# Side-chain edits in a minibinder for DnrO

The target, DnrO protein from Nitrobacteraceae: MPLISLRTLTIAVLGFIMSSPGFAAESHSHSGTSAPVQLQLDHGKKWQTDHALRRGMSEIHTVMEKSLPVIHEKAFTSAQYEAVAEHIQKQIDYVVGNCKLPEEADQQLHLVLEQIIDGVADMKADTGRDRGAEKIVTALGQYREYFEPAGW

The starting 90-residue minibinder: NLTPAEQITERLLAELEALIAQAERMTDPAAKLEVIAQAVQVLFELVRRNRQNPQYMRRPRVLFYNILALLPKAMREGLFQEYQARKAAN

In silico complex, binder last:
Amino acid sequence: MPLISLRTLTIAVLGFIMSSPGFAAESHSHSGTSAPVQLQLDHGKKWQTDHALRRGMSEIHTVMEKSLPVIHEKAFTSAQYEAVAEHIQKQIDYVVGNCKLPEEADQQLHLVLEQIIDGVADMKADTGRDRGAEKIVTALGQYREYFEPAGW
Amino acid sequence: NLTPAEQITERLLAELEALIAQAERMTDPAAKLEVIAQAVQVLFELVRRNRQNPQYMRRPRVLFYNILALLPKAMREGLFQEYQARKAAN
Repeated sequence: MPLISLRTLTIAVLGFIMSSPGFAAESHSHSGTSAPVQLQLDHGKKWQTDHALRRGMSEIHTVMEKSLPVIHEKAFTSAQYEAVAEHIQKQIDYVVGNCKLPEEADQQLHLVLEQIIDGVADMKADTGRDRGAEKIVTALGQYREYFEPAGW
Repeated sequence: NLTPAEQITERLLAELEALIAQAERMTDPAAKLEVIAQAVQVLFELVRRNRQNPQYMRRPRVLFYNILALLPKAMREGLFQEYQARKAAN
């Protein structure tokens, strides 16, 4: 008897999402990805920010500035990485829940946030936690370069 | 008292939060993806119901990013593009 498990339906749904016109077009167009991954300015100018965005990003920047010296000396513990990752996740939640940017700016902010999300995941992983911290520092530099004002 | 539409939105938000919390605790990758797919279905229903009401889109946006954090990196761009398309639909 054919039984359709919840697992089978779930995998089919995710496969459908990944086969969406945007995702399928990316896969179909290139053997390796050449999709735009770089930020853009607003017609040559930095994107305007609101208070919620500046506050959350400044908190992420502050915790990274405090942590990096110990990370570079290879003295940051797994518990410290997890605590910093949790703090940064709370700031991501604050930003995305309170920030009100126009759609074009929001799409640019997404490119920054995705890198921070990757860095948080790496900081929680068993290996490569310091690379996660580097991803977040890189993303903060891109934010400062493309958004105005950064708040640091 | 909440309107019937607001009651449905609150139930969907609670369901979505529960599915995300469940996925966060899971270690089996296949089972985790099954729960994440359920969360995505609930998220897209929330977006469909609320995309014209900015005050009701704040919590779905937070939960969308929480889903992204749980997904394998290869799936994130497709989900983001689909989320944006559904948010923009009229």

The site combines a largely hydrophobic target stretch, Leu9 to Phe23, with a surface where Val96, His110, Leu113 and Ile117 lie among the charged Asp93, Lys100, Asp106, Glu114 and Asp118. All structures and binding effects here are computed, judged from modelled interfaces without any measurement. Each variant is made from the template, the best design so far.

## 1. P4A/Q41A

What happens to binding in the P4A/Q41A variant? It likely stays put. In binder helix 2, Gln41 rests against target Val13, whereas Ala41 meets Leu9 and Thr10. Binder Val40 and Phe44 now cover Val13, perhaps compensating. Position 4 makes no lasting contact either way.

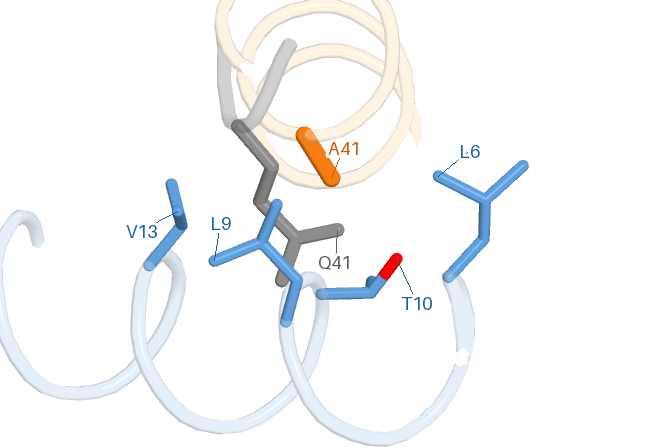
Q41A near target Leu9, Thr10 and Val13, with the old side chain gray, the new orange and target residues blue. Here and below, any dashes link polar atoms that lie close in one sampled model; only those that persist from model to model count as bonds in the text.

## 2. V35A/R58E

Is the target predicted to be bound less tightly after V35A/R58E? Yes, less tightly. In binder helix 3, Arg58 hydrogen-bonds to target Asn98 and the Gly97 backbone. Glu58 trades these bonds for a salt bridge with Lys100, in a different pose. Position 35 stays off the interface, though its effect is not isolated.

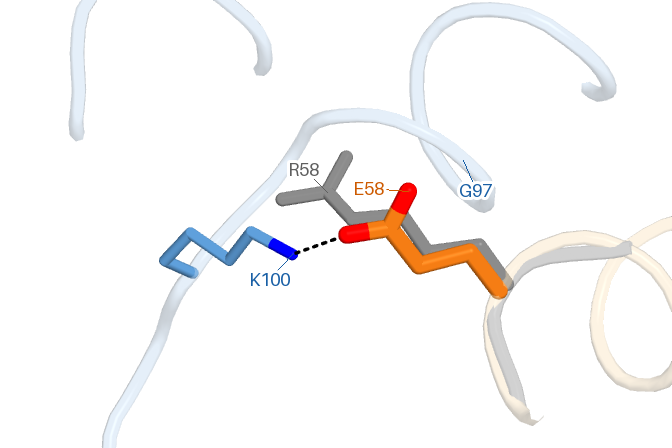
R58E near target Gly97 and Lys100, with the old binder overlaid on the new pose.

## 3. E82F

What happens to modelled affinity when E82F is introduced? It holds steady. In binder helix 4, Glu82 has no regular partner, while Phe82 reaches target Phe16. The aromatic contact brings no evident benefit.

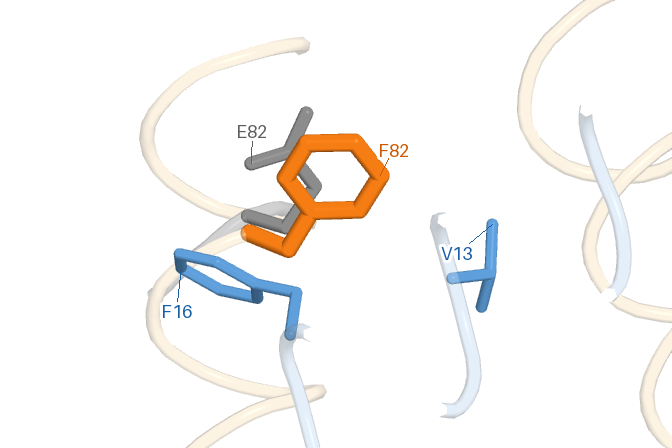
E82F near target Val13 and Phe16, with the binders overlaid.

## 4. V62N/E77H

What is the expected affinity change for V62N/E77H? A large decrease, with no reliable pose. Binder Val62 sits against target Asp93 and Val96, where polar asparagine may be costly to bury. E77H removes an acid near target Glu114, which seems harmless, but either edit could be responsible.

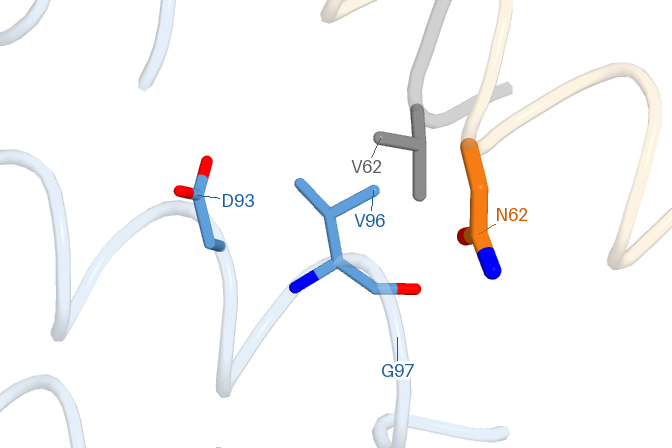
V62N near target Asp93, Val96 and Gly97.

## 5. E34Q/A37V

What happens to binding with E34Q/A37V? It likely changes little. The pose shifts, binder position 34 loses its salt bridge with target Arg7, and position 37 leaves Thr10 and Leu14. These helix 2 contacts appear dispensable.

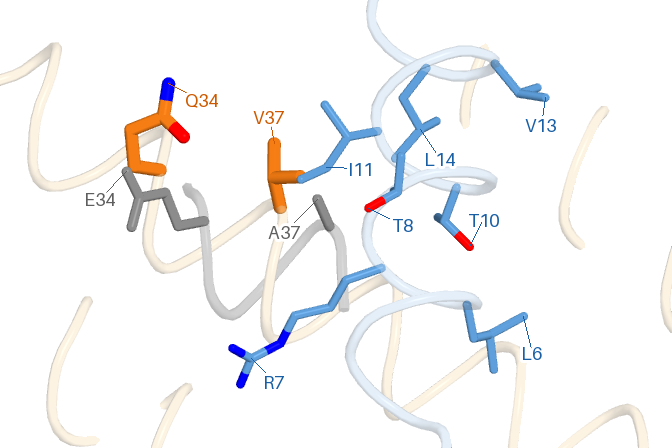
E34Q/A37V near target Arg7, Thr10 and Leu14.

## 6. V40M/F44L

Is looser binding predicted after V40M/F44L? No, it is about equally tight. Binder Val40 grazes target Ile17, and Phe44 has no consistent partner. In a different pose, both replacements meet target Leu9 and Val13, among others, without a net gain.

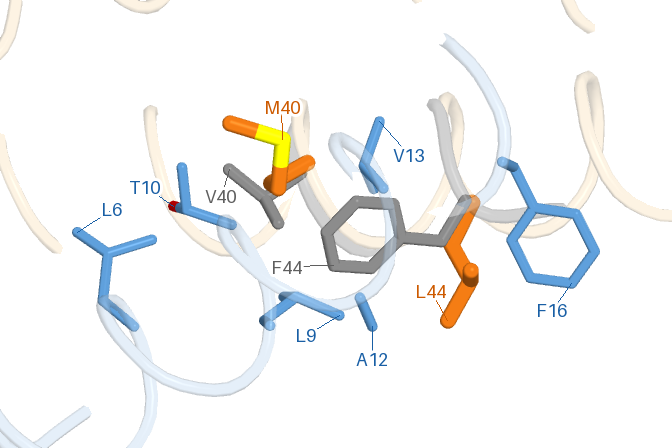
V40M/F44L near target Leu6, Leu9, Val13 and Phe16, with the binders overlaid.

## 7. R58Y/Y65H

What happens to computed affinity with R58Y/Y65H? It falls sharply, and the binder's placement becomes uncertain. Binder Tyr65 lies against target Val96, His110, Leu113 and Ile117 and hydrogen-bonds to His110. Smaller, more polar histidine probably fills this patch poorly, though losing binder Arg58 may contribute.

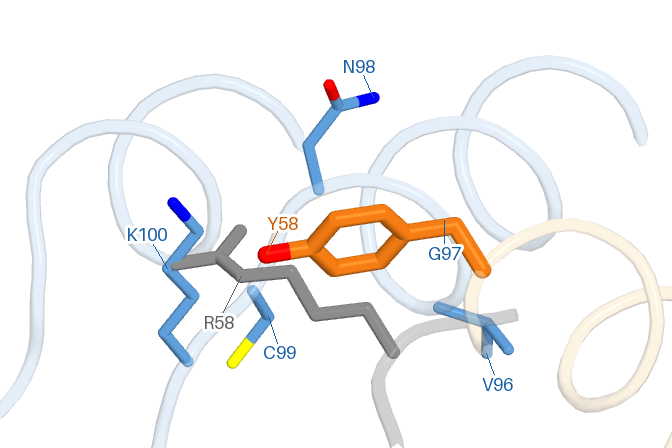
R58Y near target Gly97, Asn98 and Lys100.

## 8. D28Y/L79M

What affinity change is expected for D28Y/L79M? None to speak of. Binder Leu79 only brushes target Ile17, while flexible Met79 settles against Phe16 and Ile17. Binder Met75 meanwhile loses target Met18, possibly offsetting this. Loop position 28 stays unengaged.

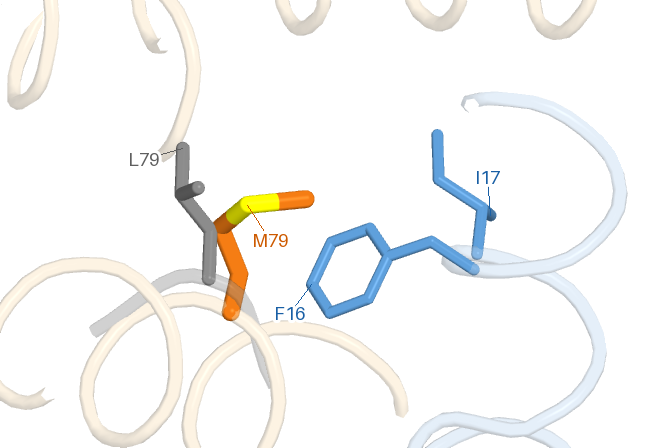
L79M near target Phe16 and Ile17.

## 9. R61K/F80K

What happens to binding in the R61K/F80K variant? It likely drops steeply. Binder Lys61 keeps arginine's packing against target Val96 and its salt bridge with Asp106, but loses the hydrogen bond to the Val96 backbone. Binder Lys80 swaps phenylalanine's contact with target His110 for a salt bridge with Glu114. Charge pairing apparently cannot make up for the losses.

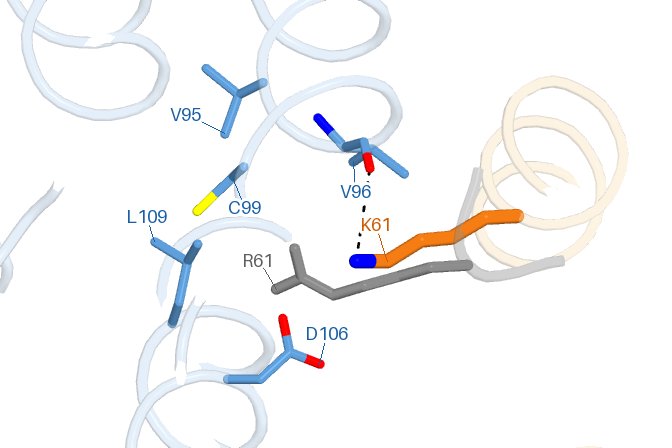
R61K near target Val96 and Asp106.

## 10. M75Y/G78E

Is the target predicted to be held less tightly after M75Y/G78E? No, about as tightly. Binder Met75 contacts target Met18, and Gly78 skims Ile17, Ser20 and Phe23. In a new pose, binder Tyr75 lies against target Leu6 and Arg7, hydrogen-bonding to the latter's backbone, while binder Glu78 pairs with its charge. The exchange appears even.

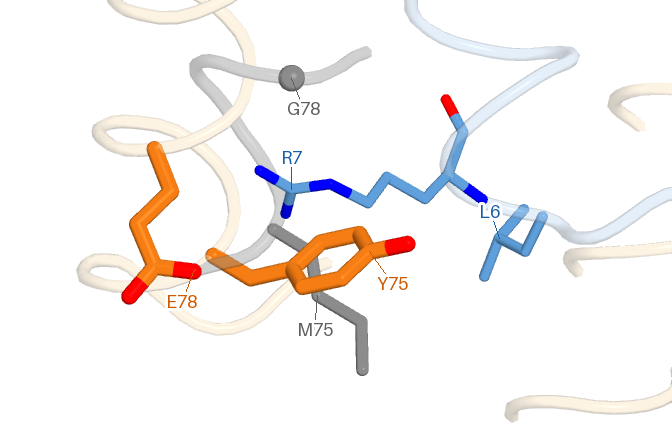
M75Y/G78E near target Leu6 and Arg7, with the binders overlaid.

## 11. Q38N/F44Y

What happens to modelled affinity with Q38N/F44Y? It holds steady. The pose changes, and binder position 38 loses a faint contact with target Thr10. Previously unengaged, position 44 now covers target Leu9, Ala12, Val13 and Phe16. Again, added packing along this helix brings no advantage.

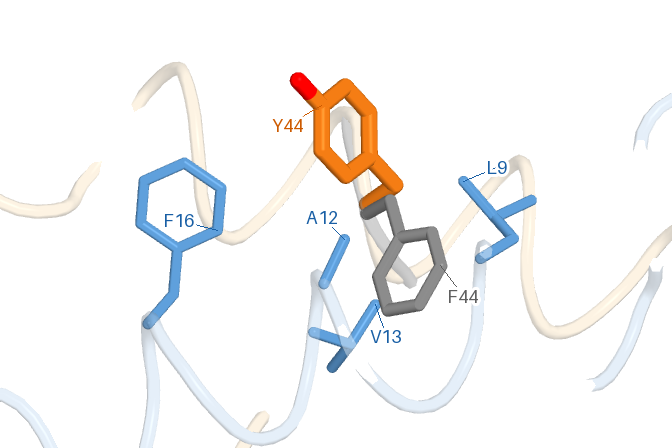
F44Y near target Leu9, Ala12, Val13 and Phe16, with the binders overlaid.

## 12. R58Q

What is the expected affinity change for R58Q? An increase, and this variant replaces the starting design as template. Binder Gln58 still touches target Gly97 but gives up arginine's hydrogen bonds and its positive charge beside Lys100. Binder Arg76 also gains a salt bridge with target Glu114. Both that bridge and reduced repulsion may help, though variant 2 suggests that charge at position 58 is not the whole explanation.

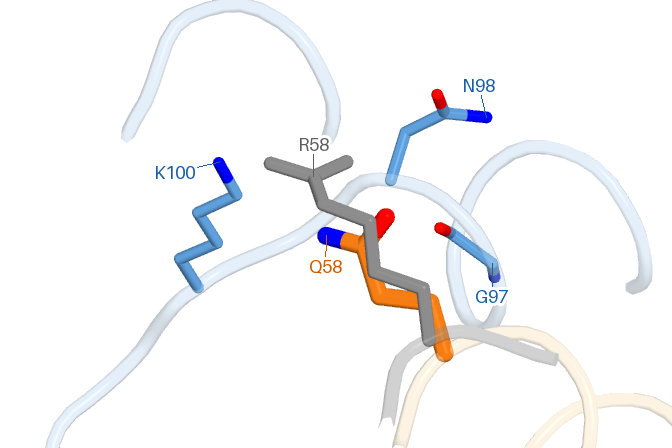
R58Q near target Gly97, Asn98 and Lys100.

## 13. R61E

What happens to binding with R61E? It likely goes down. Binder Glu61 still leans on target Val96, but the backbone hydrogen bond disappears and the salt bridge with Asp106 becomes a meeting of like charges. Binder Tyr65 also loses its packing against target His110. Each loss plausibly contributes.

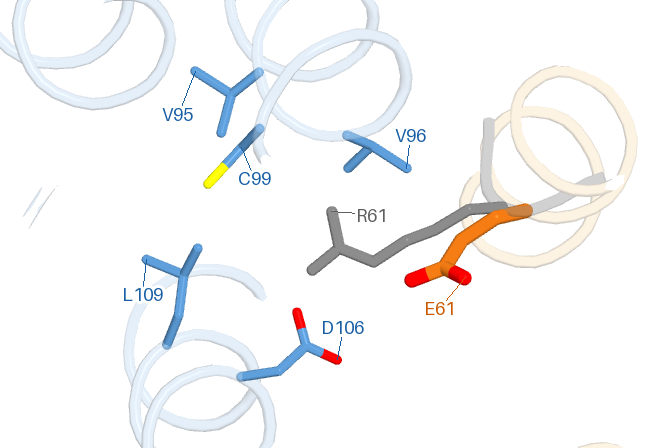
R61E near target Val96 and Asp106.

## 14. R61E/F80Y

Is weaker binding predicted after R61E/F80Y? No, tighter binding, and both edits enter the template. Binder Glu61 retains only arginine's packing against target Val96. Binder Phe80 touches target Gln107 and His110, Tyr80 just His110, and binder Gln41 gains target Val13. Comparison with variant 13 credits F80Y, at least alongside Glu61, although the contacts do not explain why.

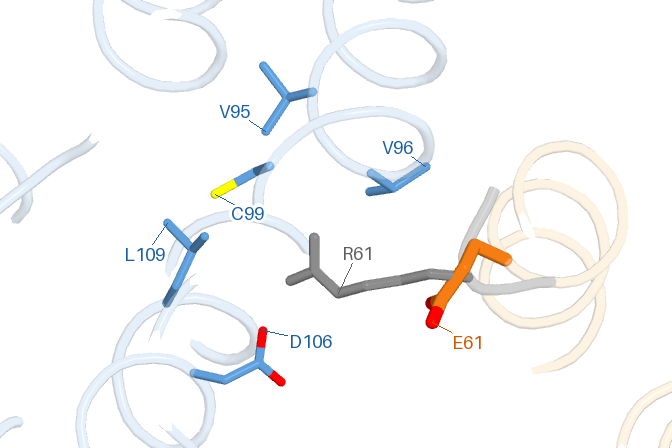
R61E near target Val96, Asp106 and Leu109.

## 15. A74K/Y80L

What happens to computed affinity with A74K/Y80L? It falls greatly, leaving no dependable pose. Leucine removes the binder's ring against target His110, while lysine adds bulk and charge where binder Ala74 grazes target Gly22 and Phe23. Either could hurt, but losing the ring echoes variant 9.

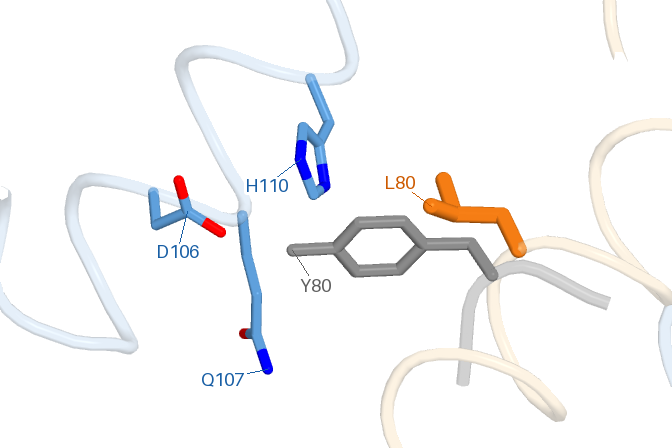
Y80L near target Asp106, Gln107 and His110.

## 16. E24D/Q58R

What affinity change is expected for E24D/Q58R? An increase, and both edits are carried forward. In binder helix 1, Asp24 just reaches target Lys124, where glutamate has no stable contact. Binder position 58 moves from target Gly97 to hydrogen-bond with the Cys99 backbone and lie against Lys100, despite their like charges. Given variant 12, arginine's value may depend on its surroundings, but E24D's share is unknown.

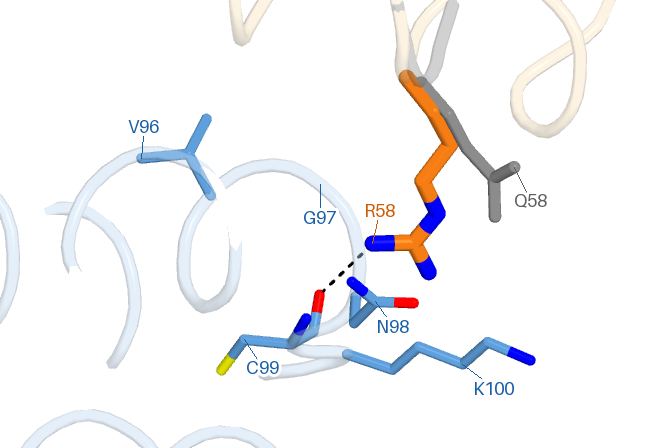
Q58R near target Gly97, Cys99 and Lys100, with the binders overlaid.

## 17. Q41Y/Y65K

What happens to binding with Q41Y/Y65K? It likely plummets, and no convincing pose emerges. Binder Lys65 would put a charge where tyrosine covers target Val96, His110, Leu113 and Ile117. That fits variant 7, although enlarging binder Gln41, which touches target Leu9, may also matter.

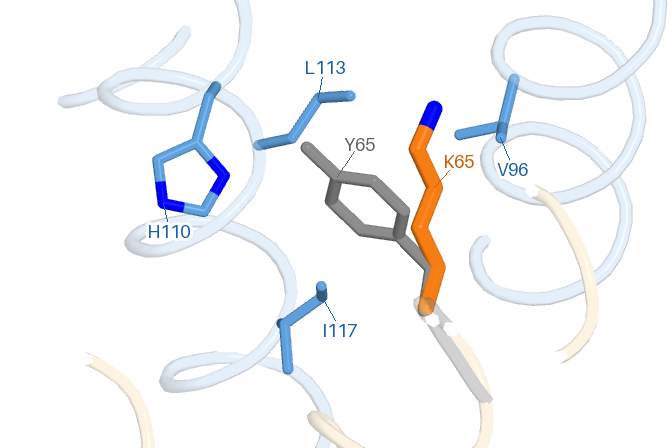
Y65K near target Val96, His110, Leu113 and Ile117, overlaid on the template's pose.

## 18. R58Q/R76Y

Is the target predicted to be bound less tightly after R58Q/R76Y? Yes, far less, with the pose unresolved. Tyrosine cannot reproduce binder Arg76's salt bridges with target Glu114 and Asp118. This seems the likelier cause, since R58Q alone helps an earlier template, but binder Arg58's contacts with target Cys99 and Lys100 may now count too.

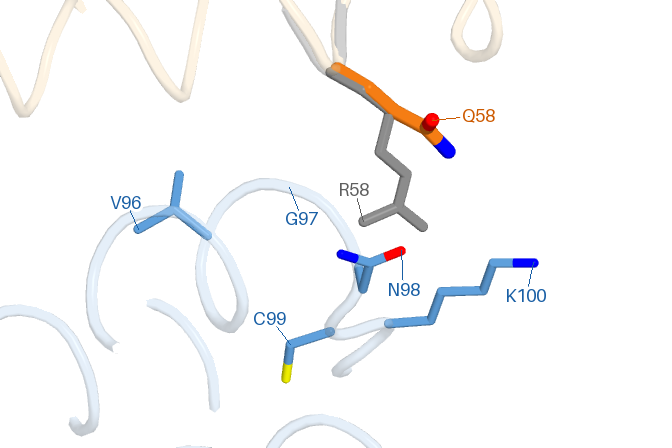
R58Q near target Gly97, Cys99 and Lys100, overlaid on the template's pose.

## What the target wants

Variant 16 is the best overall, with far better predicted binding than the start. Its net edits are E24D/R61E/F80Y.

Its sequence: NLTPAEQITERLLAELEALIAQADRMTDPAAKLEVIAQAVQVLFELVRRNRQNPQYMRRPEVLFYNILALLPKAMREGLYQEYQARKAAN

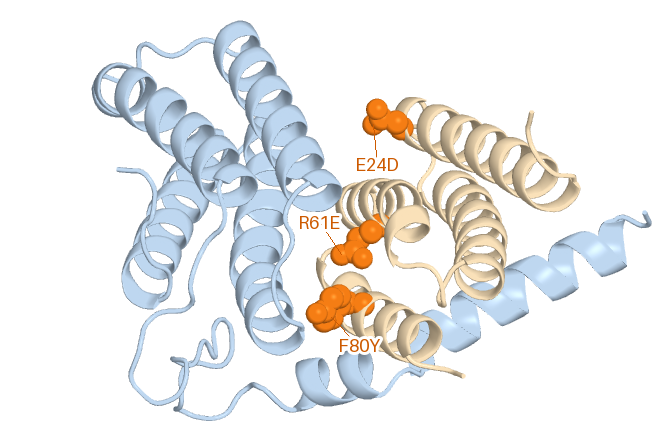
The final complex, with the target pale blue, the binder pale orange and side chains that differ from the start as orange spheres.

The predictions favor an interface carried by binder helices 3 and 4, though much of the evidence comes from paired edits. Helix 3 supplies compact, nonpolar Val62 against target Asp93 and Val96, and aromatic Tyr65 across Val96, His110, Leu113 and Ile117. Helix 4 supplies a ring at position 80, preferably tyrosine, against target His110, plus positive Lys73 and Arg76 opposite target Glu114 and Asp118.

Binder position 58 accepts glutamine or arginine, apparently depending on context, and Glu61 is favored only together with Tyr80. The predictions argue against a polar residue at 62, replacing Tyr65, or removing the ring at 80 or the charge at 76. Extra packing along target Leu6 to Ile17 brings no predicted gain.